Designing a minibinder for a D14 strigolactone esterase homolog

The starting design is an 87-residue minibinder modelled against a probable strigolactone esterase D14 homolog from Pentapetalae, possibly just one domain of it.

Target: MVQSLLEALNVRVVGSGEKVLVLAHGVGTDQSAWQRILPYFVRDHRVVLYDLVCAGSVNPDYFDFRRYTSLDAFVDDLLAILDALRLGRCTYVGHSVSASIGILASIRRPDLFAKLILIGASPRFLNDKNYHGGFADGEIDTVFAAMEANYAAWVSGSRALG

Starting binder: GFSGGIMVIIIDEDGIIFIMNMELALKFMPIFLSDDLDKKLRDLKIFKKEVKKYLDKSEDKEDKKIYKELLKSIDKKIKKVKEKKKQ

Here is the predicted structure of the unmutated complex.
């Protein structure tokens, strides 16, 4: 039986309030990485937590190597989660690979994101450590360049923002 | 950029991009989470002063470029907050 995406990726929504906060973990961990900071937000935020498909806490049968060949599939997962939850525009906090995912997701669906907080390791550290995911420094630089081009044009040119 | 350090990028609700090191981000993150425009304006001015200290102390040419860009973003945000307060 195919488990729903929300169940497959261990999606949790905790806390209360009108503000929506999404916490997306980085390489080598899972949503438990955020546990220490949750108490600061659950009184005035609905906090969304989930596991990346590559996390050790996710059934490995869900990690289809034919699908997860680039960040696009991870972006699809995030957007599907947000669409299913229907919580409105969020503040998205992404660490490491999830910083890149959040940037790409926000470019595809600006209607779902109010703010991005992107916490990344230095690109040099990613190259110096035995990092073997599909998330090389070159991809990160390309994402940043796309973000600057798209957000700057979006902010500067064609419609009221904020 | 920031030699061996963790970079934090914040893109706020006005589309303004802030790039900074983790030390600055941890200290000033509350600005980006606050809805209080008066507090936000006061804290942005403190943030600006602190970034100027990092710029003045920096010996690395690439780090100086990053701090100068961050100062531009802070100034844009101060202007936006002042505009919102007038409404």
């Amino acid at each position: 039986m195919v488990q729903s995406l929300l169940e497959a990726l261990n999606v949790r929504v905790v806390g209360s309030g009108e503000k929506v906060l999404v916490l997306a973990h980085g390489v080598g961990t899972d949503q438990s990485a955020w546990q220490r900071i949750l108490p600061y937000f659950v009184r005035d935020h609905r906090v969304v937590l989930y596991d990346l498909v590559c996390a050790g806490s996710v059934n490995p049968d869900y990690f289809d190597f034919r699908r997860y060949t680039s960040l696009d599939a991870f972006v699809d997962d995030l957007l599907a989660i947000l669409d299913a939850l229907r919580l409105g525009r969020c503040t998205y906090v992404g660490h490491s690979v999830s910083a890149s995912i959040g940037i790409l997701a926000s470019i595809r669906r600006p209607d779902l994101f109010a703010k991005l907080i992107l916490i990344g390791a230095s690109p040099r550290f990613l190259n110096d450590k035995n990092y073997h995911g599909g998330f090389a420094d070159g991809e990160i630089d390309t994402v940043f360049a796309a973000m600057e081009a798209n957000y700057a044009a979006w902010v500067s040119g064609s419609r009221a923002l904020g | 950029g920031f030699s061996g350090g963790i970079m934090v990028i914040i893109i706020d609700e006005d589309g303004i991009i802030f790039i900074m090191n983790m030390e600055l981000a941890l200290k000033f993150m509350p600005i980006f989470l606050s809805d209080d425009l008066d507090k936000k304006l006061r804290d942005l001015k403190i943030f600006k002063k602190e970034v100027k200290k990092y710029l003045d102390k920096s010996e690395d040419k690439e780090d100086k470029k990053i701090y100068k860009e961050l100062l531009k973003s802070i100034d844009k945000k101060i202007k936006k907050v002042k505009e919102k307060k007038k409404q």

The binder's first strand pairs with the target, the backbones of M7, I9 and I11 hydrogen bonding to target G120, L118 and L116. Binder V8 and I10 rest on target I119 and I117, while M22, M29 and L33 of the binder's first helix cover target I119, I117 and F41. All structures here are computed, as is every verdict on whether binding rises, falls or holds; nothing is measured. Each variant edits the binder of the best design so far and is compared with it.

1. Problem: Binder F32, in the first helix, hydrogen bonds through its backbone to target K115. What does F32W do? Solution: It gives a predicted loss. W32 packs against target K115 and I117, but the binder shifts, and both the hydrogen bond and binder E13's contact with target K115 disappear. The larger ring may fit awkwardly.

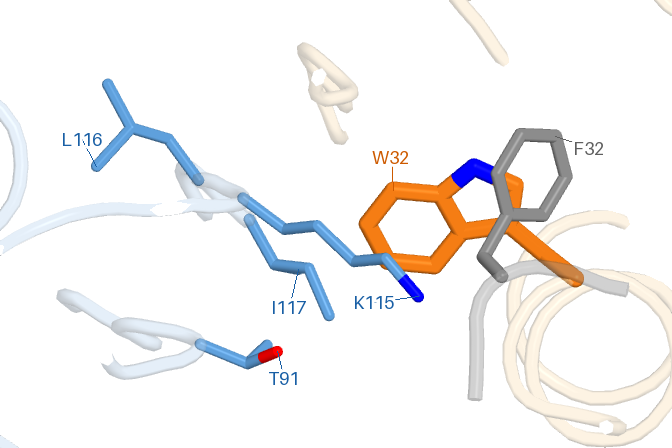
F32W beside target T91, K115, L116 and I117, with the old side chain gray, the new one orange and target residues blue. The close-ups each come from a single predicted structure, whose polar contacts are dashed; some don't hold up in repeat predictions, and the text doesn't count them.

2. Problem: Binder M7 bonds to target G120 and leans on target F144, while K86, in the third helix, has no lasting contact. How does M7T/K86A fare? Solution: Predicted binding is about unchanged, so neither edit stays. T7 keeps the backbone bond but leaves target F144. As the pose shifts, binder E13 and P30 gain contacts with target A114 and W154 while binder F32 loses its hydrogen bond, changes that may cancel.

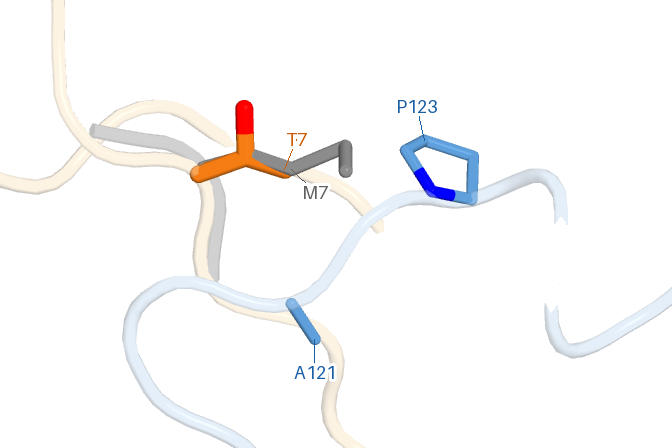
M7T near target A121 and P123, with the old binder laid onto the new pose.

3. Problem: Binder L26, in the first helix, makes no regular target contact. What if the same strand edit joins one here, as M7T/L26E? Solution: This variant comes out ahead in the prediction, and both edits carry forward. The pose shifts, T7 holds target G120 without F144, and E26 stays off the target. These contacts do not explain the gain, and neither edit can claim it alone.

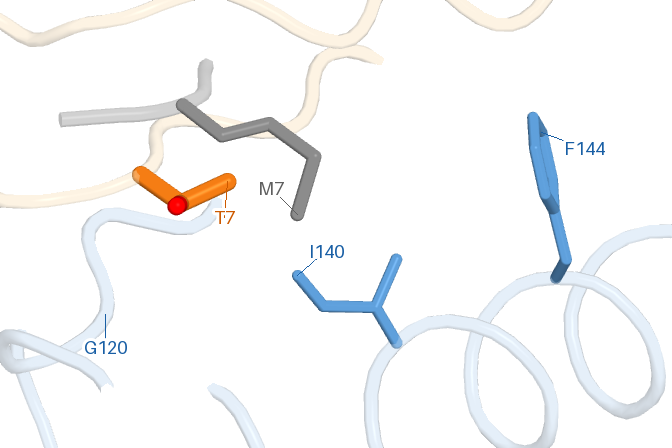
M7T with target G120, I140 and F144.

4. Problem: Binder I11 pairs with target L116 and packs against it and M147; binder loop residue D35 forms a salt bridge with target K19. What follows from I11L/D35G? Solution: A large predicted loss, with no reliable placement of the binder. Leucine favors strands less than isoleucine, and glycine removes the charge, so either could be responsible.

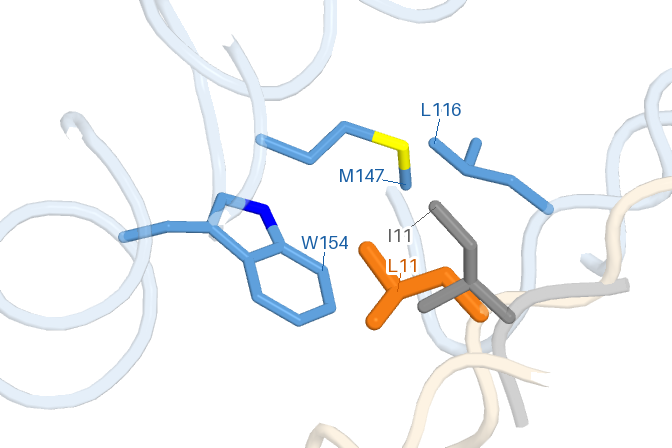
I11L with target L116, M147 and W154.

5. Problem: Binder G4, in the opening loop, grazes target S122. Does G4A matter? Solution: The prediction is essentially level, and the edit is not kept. The binder moves and A4 finds no stable contact, suggesting that this position contributes little.

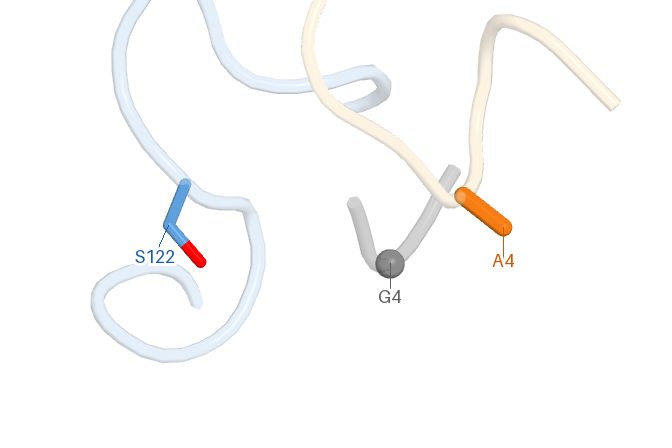
G4A near target S122.

6. Problem: Binder F2, in the opening loop, brushes target P123; I10 packs against target I117; and M22 just reaches target I119. What does F2V/I10T/M22L bring? Solution: It is predicted to bind far worse. In a different pose, L22 meets target W34, H95 and I119, while V2 and T10 lack lasting contacts. Polar threonine in a hydrophobic strand contact is a plausible cause, though not isolated.

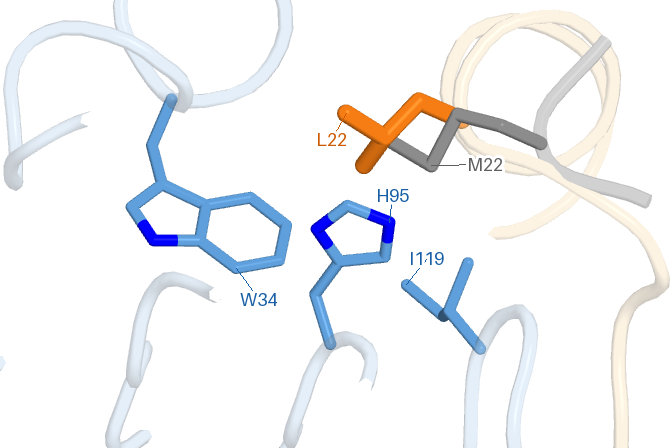
M22L with target W34, H95 and I119, the old binder laid onto the new pose.

7. Problem: Binder N21, in the second strand, and I66 and K86, in the third helix, all lack consistent target contacts. Can N21P/I66R/K86A make a difference? Solution: It is predicted to stabilize the complex, and all three edits are kept. R66 reaches target P123, P21 and A86 stay clear, and binder I6 leaves target G120. Arginine's long reach may help, but the credit cannot be divided.

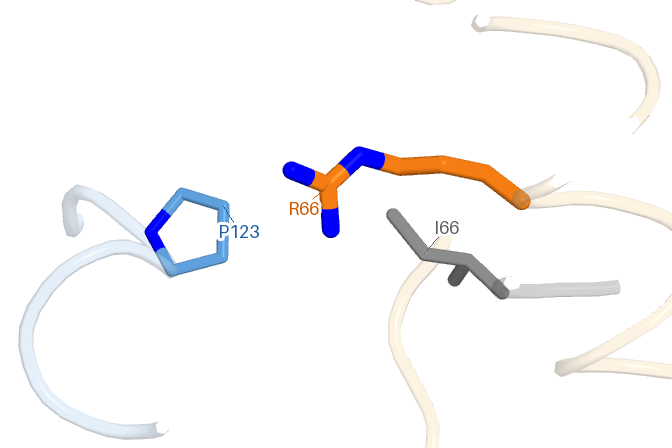
I66R beside target P123.

8. Problem: Binder T7 and F32 make backbone hydrogen bonds to target G120 and K115, and binder L33 rests on target F41. How does T7I/F32N/L33G do? Solution: It falls far behind in the prediction, with no trustworthy pose. Removing two large hydrophobic side chains may undo the helix's packing, although T7I could also contribute.

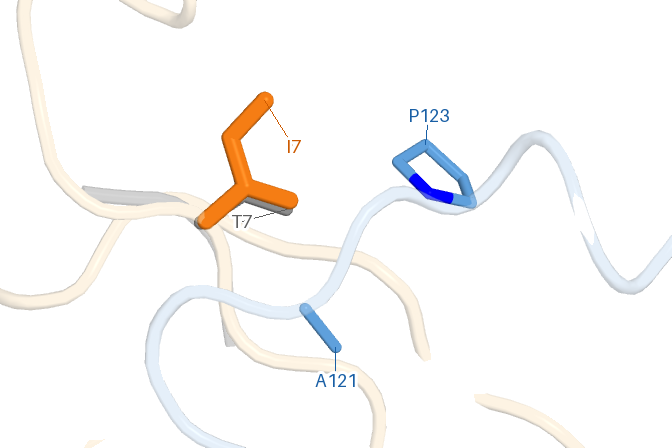
T7I near target A121 and P123, with the variant laid onto the earlier design's pose.

9. Problem: Binder F32 still hydrogen bonds to target K115. What does F32W do in the present design? Solution: It is expected to hurt badly. W32 again packs against target K115 and I117 in place of the hydrogen bond, and binder D35 gains packing with target K19. The added contact does not explain the loss; tryptophan may simply be too bulky.

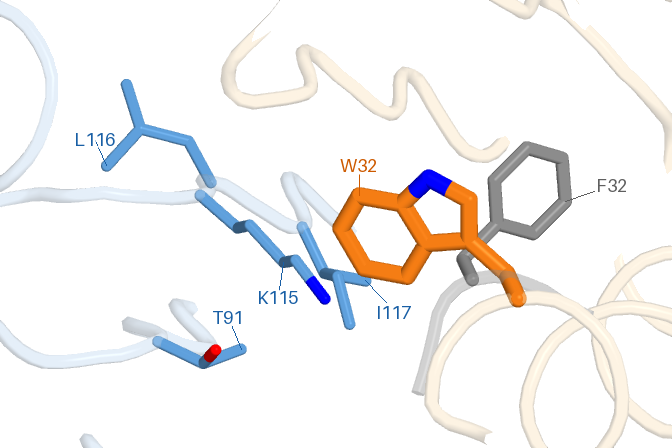
F32W with target T91, K115, L116 and I117.

10. Problem: Binder I9 pairs with target L118 and nestles among target L118, A121, P123 and F125. What about I9D? Solution: The edit is predicted to destabilize the complex. D9 retains the backbone bond but packs only against target L126. A carboxylate probably suits this nonpolar patch poorly, since burying it means shedding water.

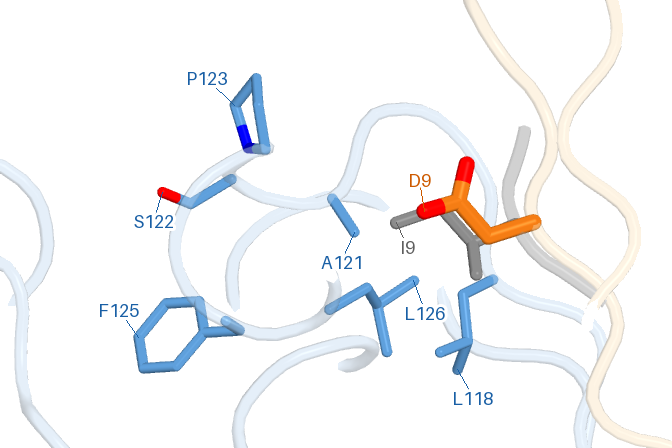
I9D with target L118, A121, S122, P123, F125 and L126.

11. Problem: Binder M29 lies against target I117. What happens with M29R? Solution: The predicted loss is large. R29 leaves target I117 and only skims target F41, while the shifted binder gains a backbone bond from E13 to target A114. Charge seems unwelcome on this hydrophobic surface.

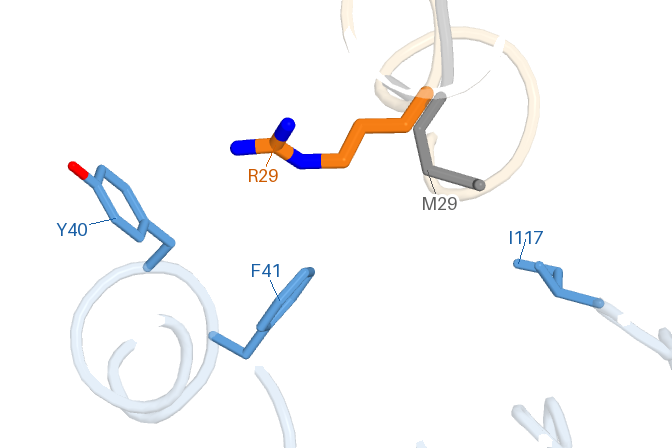
M29R with target Y40, F41 and I117.

12. Problem: With binder M29 still on target I117, how does M29I compare? Solution: It is predicted to bind better and becomes the best design so far. I29 keeps that contact. After a shift, binder F32 trades its hydrogen bond for packing on target K115 and I117, and binder E13 trades packing on target K115 for a backbone bond to target A114. A compact hydrophobic side chain may seat the helix more snugly.

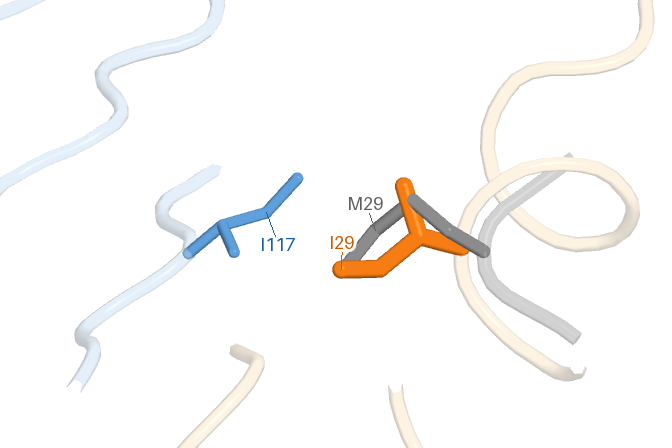
M29I beside target I117.

13. Problem: Binder D35 forms its salt bridge with target K19. What is the effect of D35L? Solution: A large loss is predicted. The pose shifts, and L35 touches target K19 but cannot pair with its charge. This single edit suggests that the salt bridge matters.

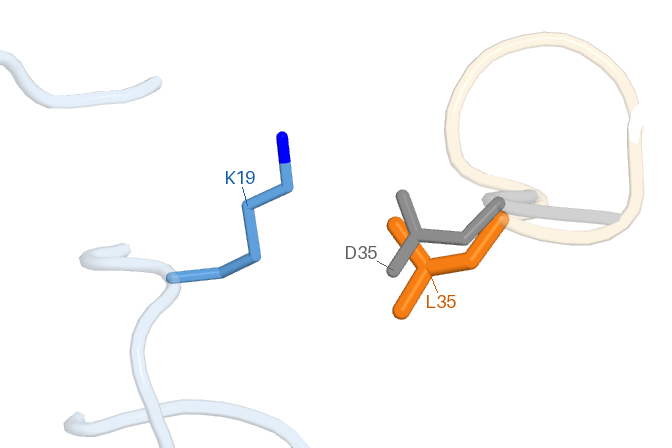
D35L beside target K19, with the old binder laid onto the new pose.

14. Problem: Binder E13, in a loop, bonds through its backbone to target A114, and D35 pairs with target K19. Where does E13W/D35Q land? Solution: Far behind in the prediction, without a dependable pose. Neutral glutamine cannot form the salt bridge, and tryptophan may crowd the loop; their effects are not separated.

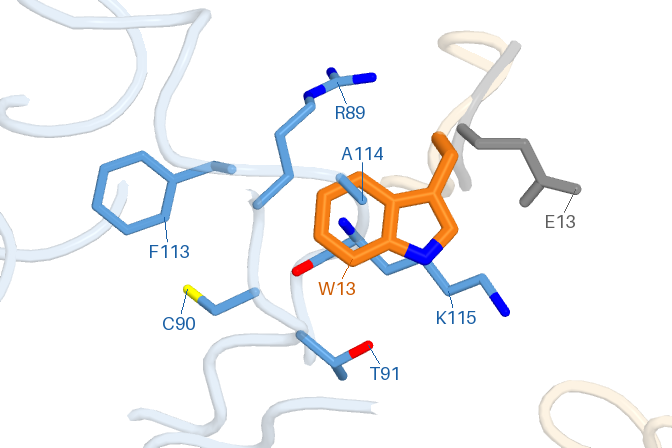
E13W with target R89, C90, T91, F113, A114 and K115, the variant laid onto the earlier design's pose.

15. Problem: Binder E13 bonds to target A114 using only backbone atoms. What does E13S change? Solution: It is expected to hurt. S13 preserves the bond, but the binder shifts and its L33 loses target I117. Glutamate's charge may be useful near target K115, though no salt bridge is seen there.

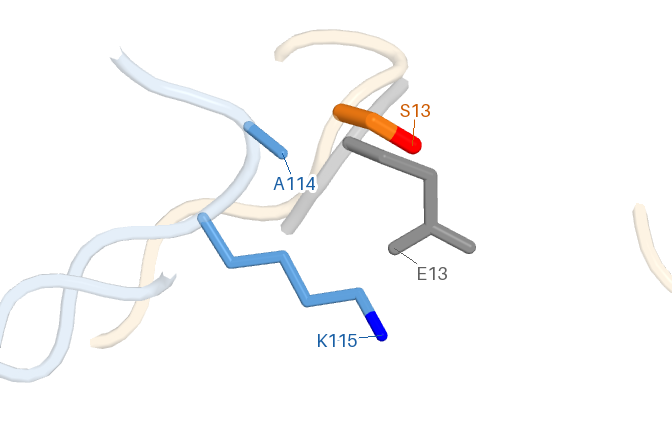
E13S beside target A114 and K115.

16. Problem: Binder F32 packs against target K115 and I117, L33 against target F41 and I117, and D35 pairs with target K19. How does F32Y/L33V/D35R fare? Solution: It is predicted to bind much worse, and its placement is uncertain. Arginine may repel target K19, while the added hydroxyl and shorter valine could disturb packing; no single edit can be blamed.

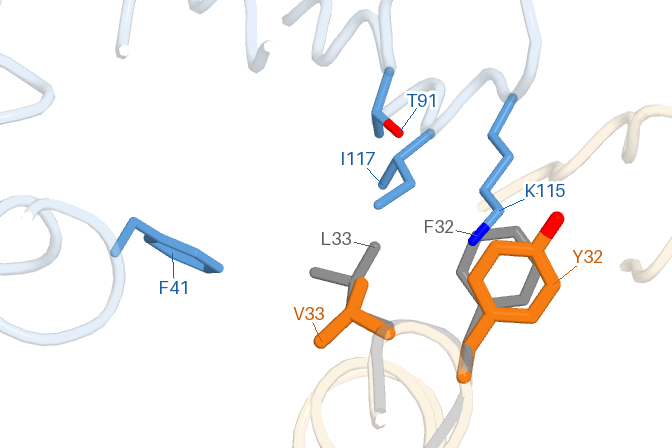
L33V and F32Y with target F41, T91, K115 and I117, the variant laid onto the earlier design's pose.

The best design overall is variant 12, carrying M7T/N21P/L26E/M29I/I66R/K86A. It is predicted to bind far better than the start, with a confidently modelled interface.

Final binder: GFSGGITVIIIDEDGIIFIMPMELAEKFIPIFLSDDLDKKLRDLKIFKKEVKKYLDKSEDKEDKKRYKELLKSIDKKIKKVKEKKAQ

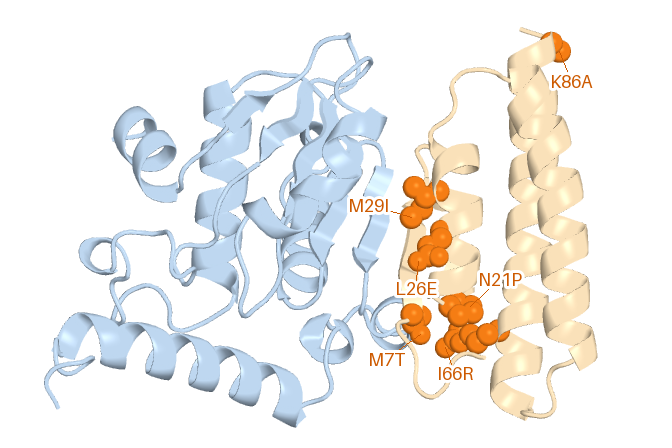
The final complex, with the target pale blue, the binder pale orange and side chains that differ from the start as orange spheres.

The predictions favor a binder strand whose positions 7, 9 and 11 pair with target G120, L118 and L116, extended by a backbone bond from position 13 to target A114. Threonine serves at binder position 7, and glutamate is preferred to serine at 13. The best design keeps branched hydrophobic residues at 8 through 11, with I9 covering target L118, A121, P123 and L126.

On the binder's first helix, the predictions favor I29, F32 and L33, gathered around target I117 and F41, and in the next loop D35 opposite target K19. They argue against aspartate at binder position 9, arginine at 29, tryptophan at 32 and giving up the negative charge at 35, where every replacement belongs to a variant with a large predicted loss.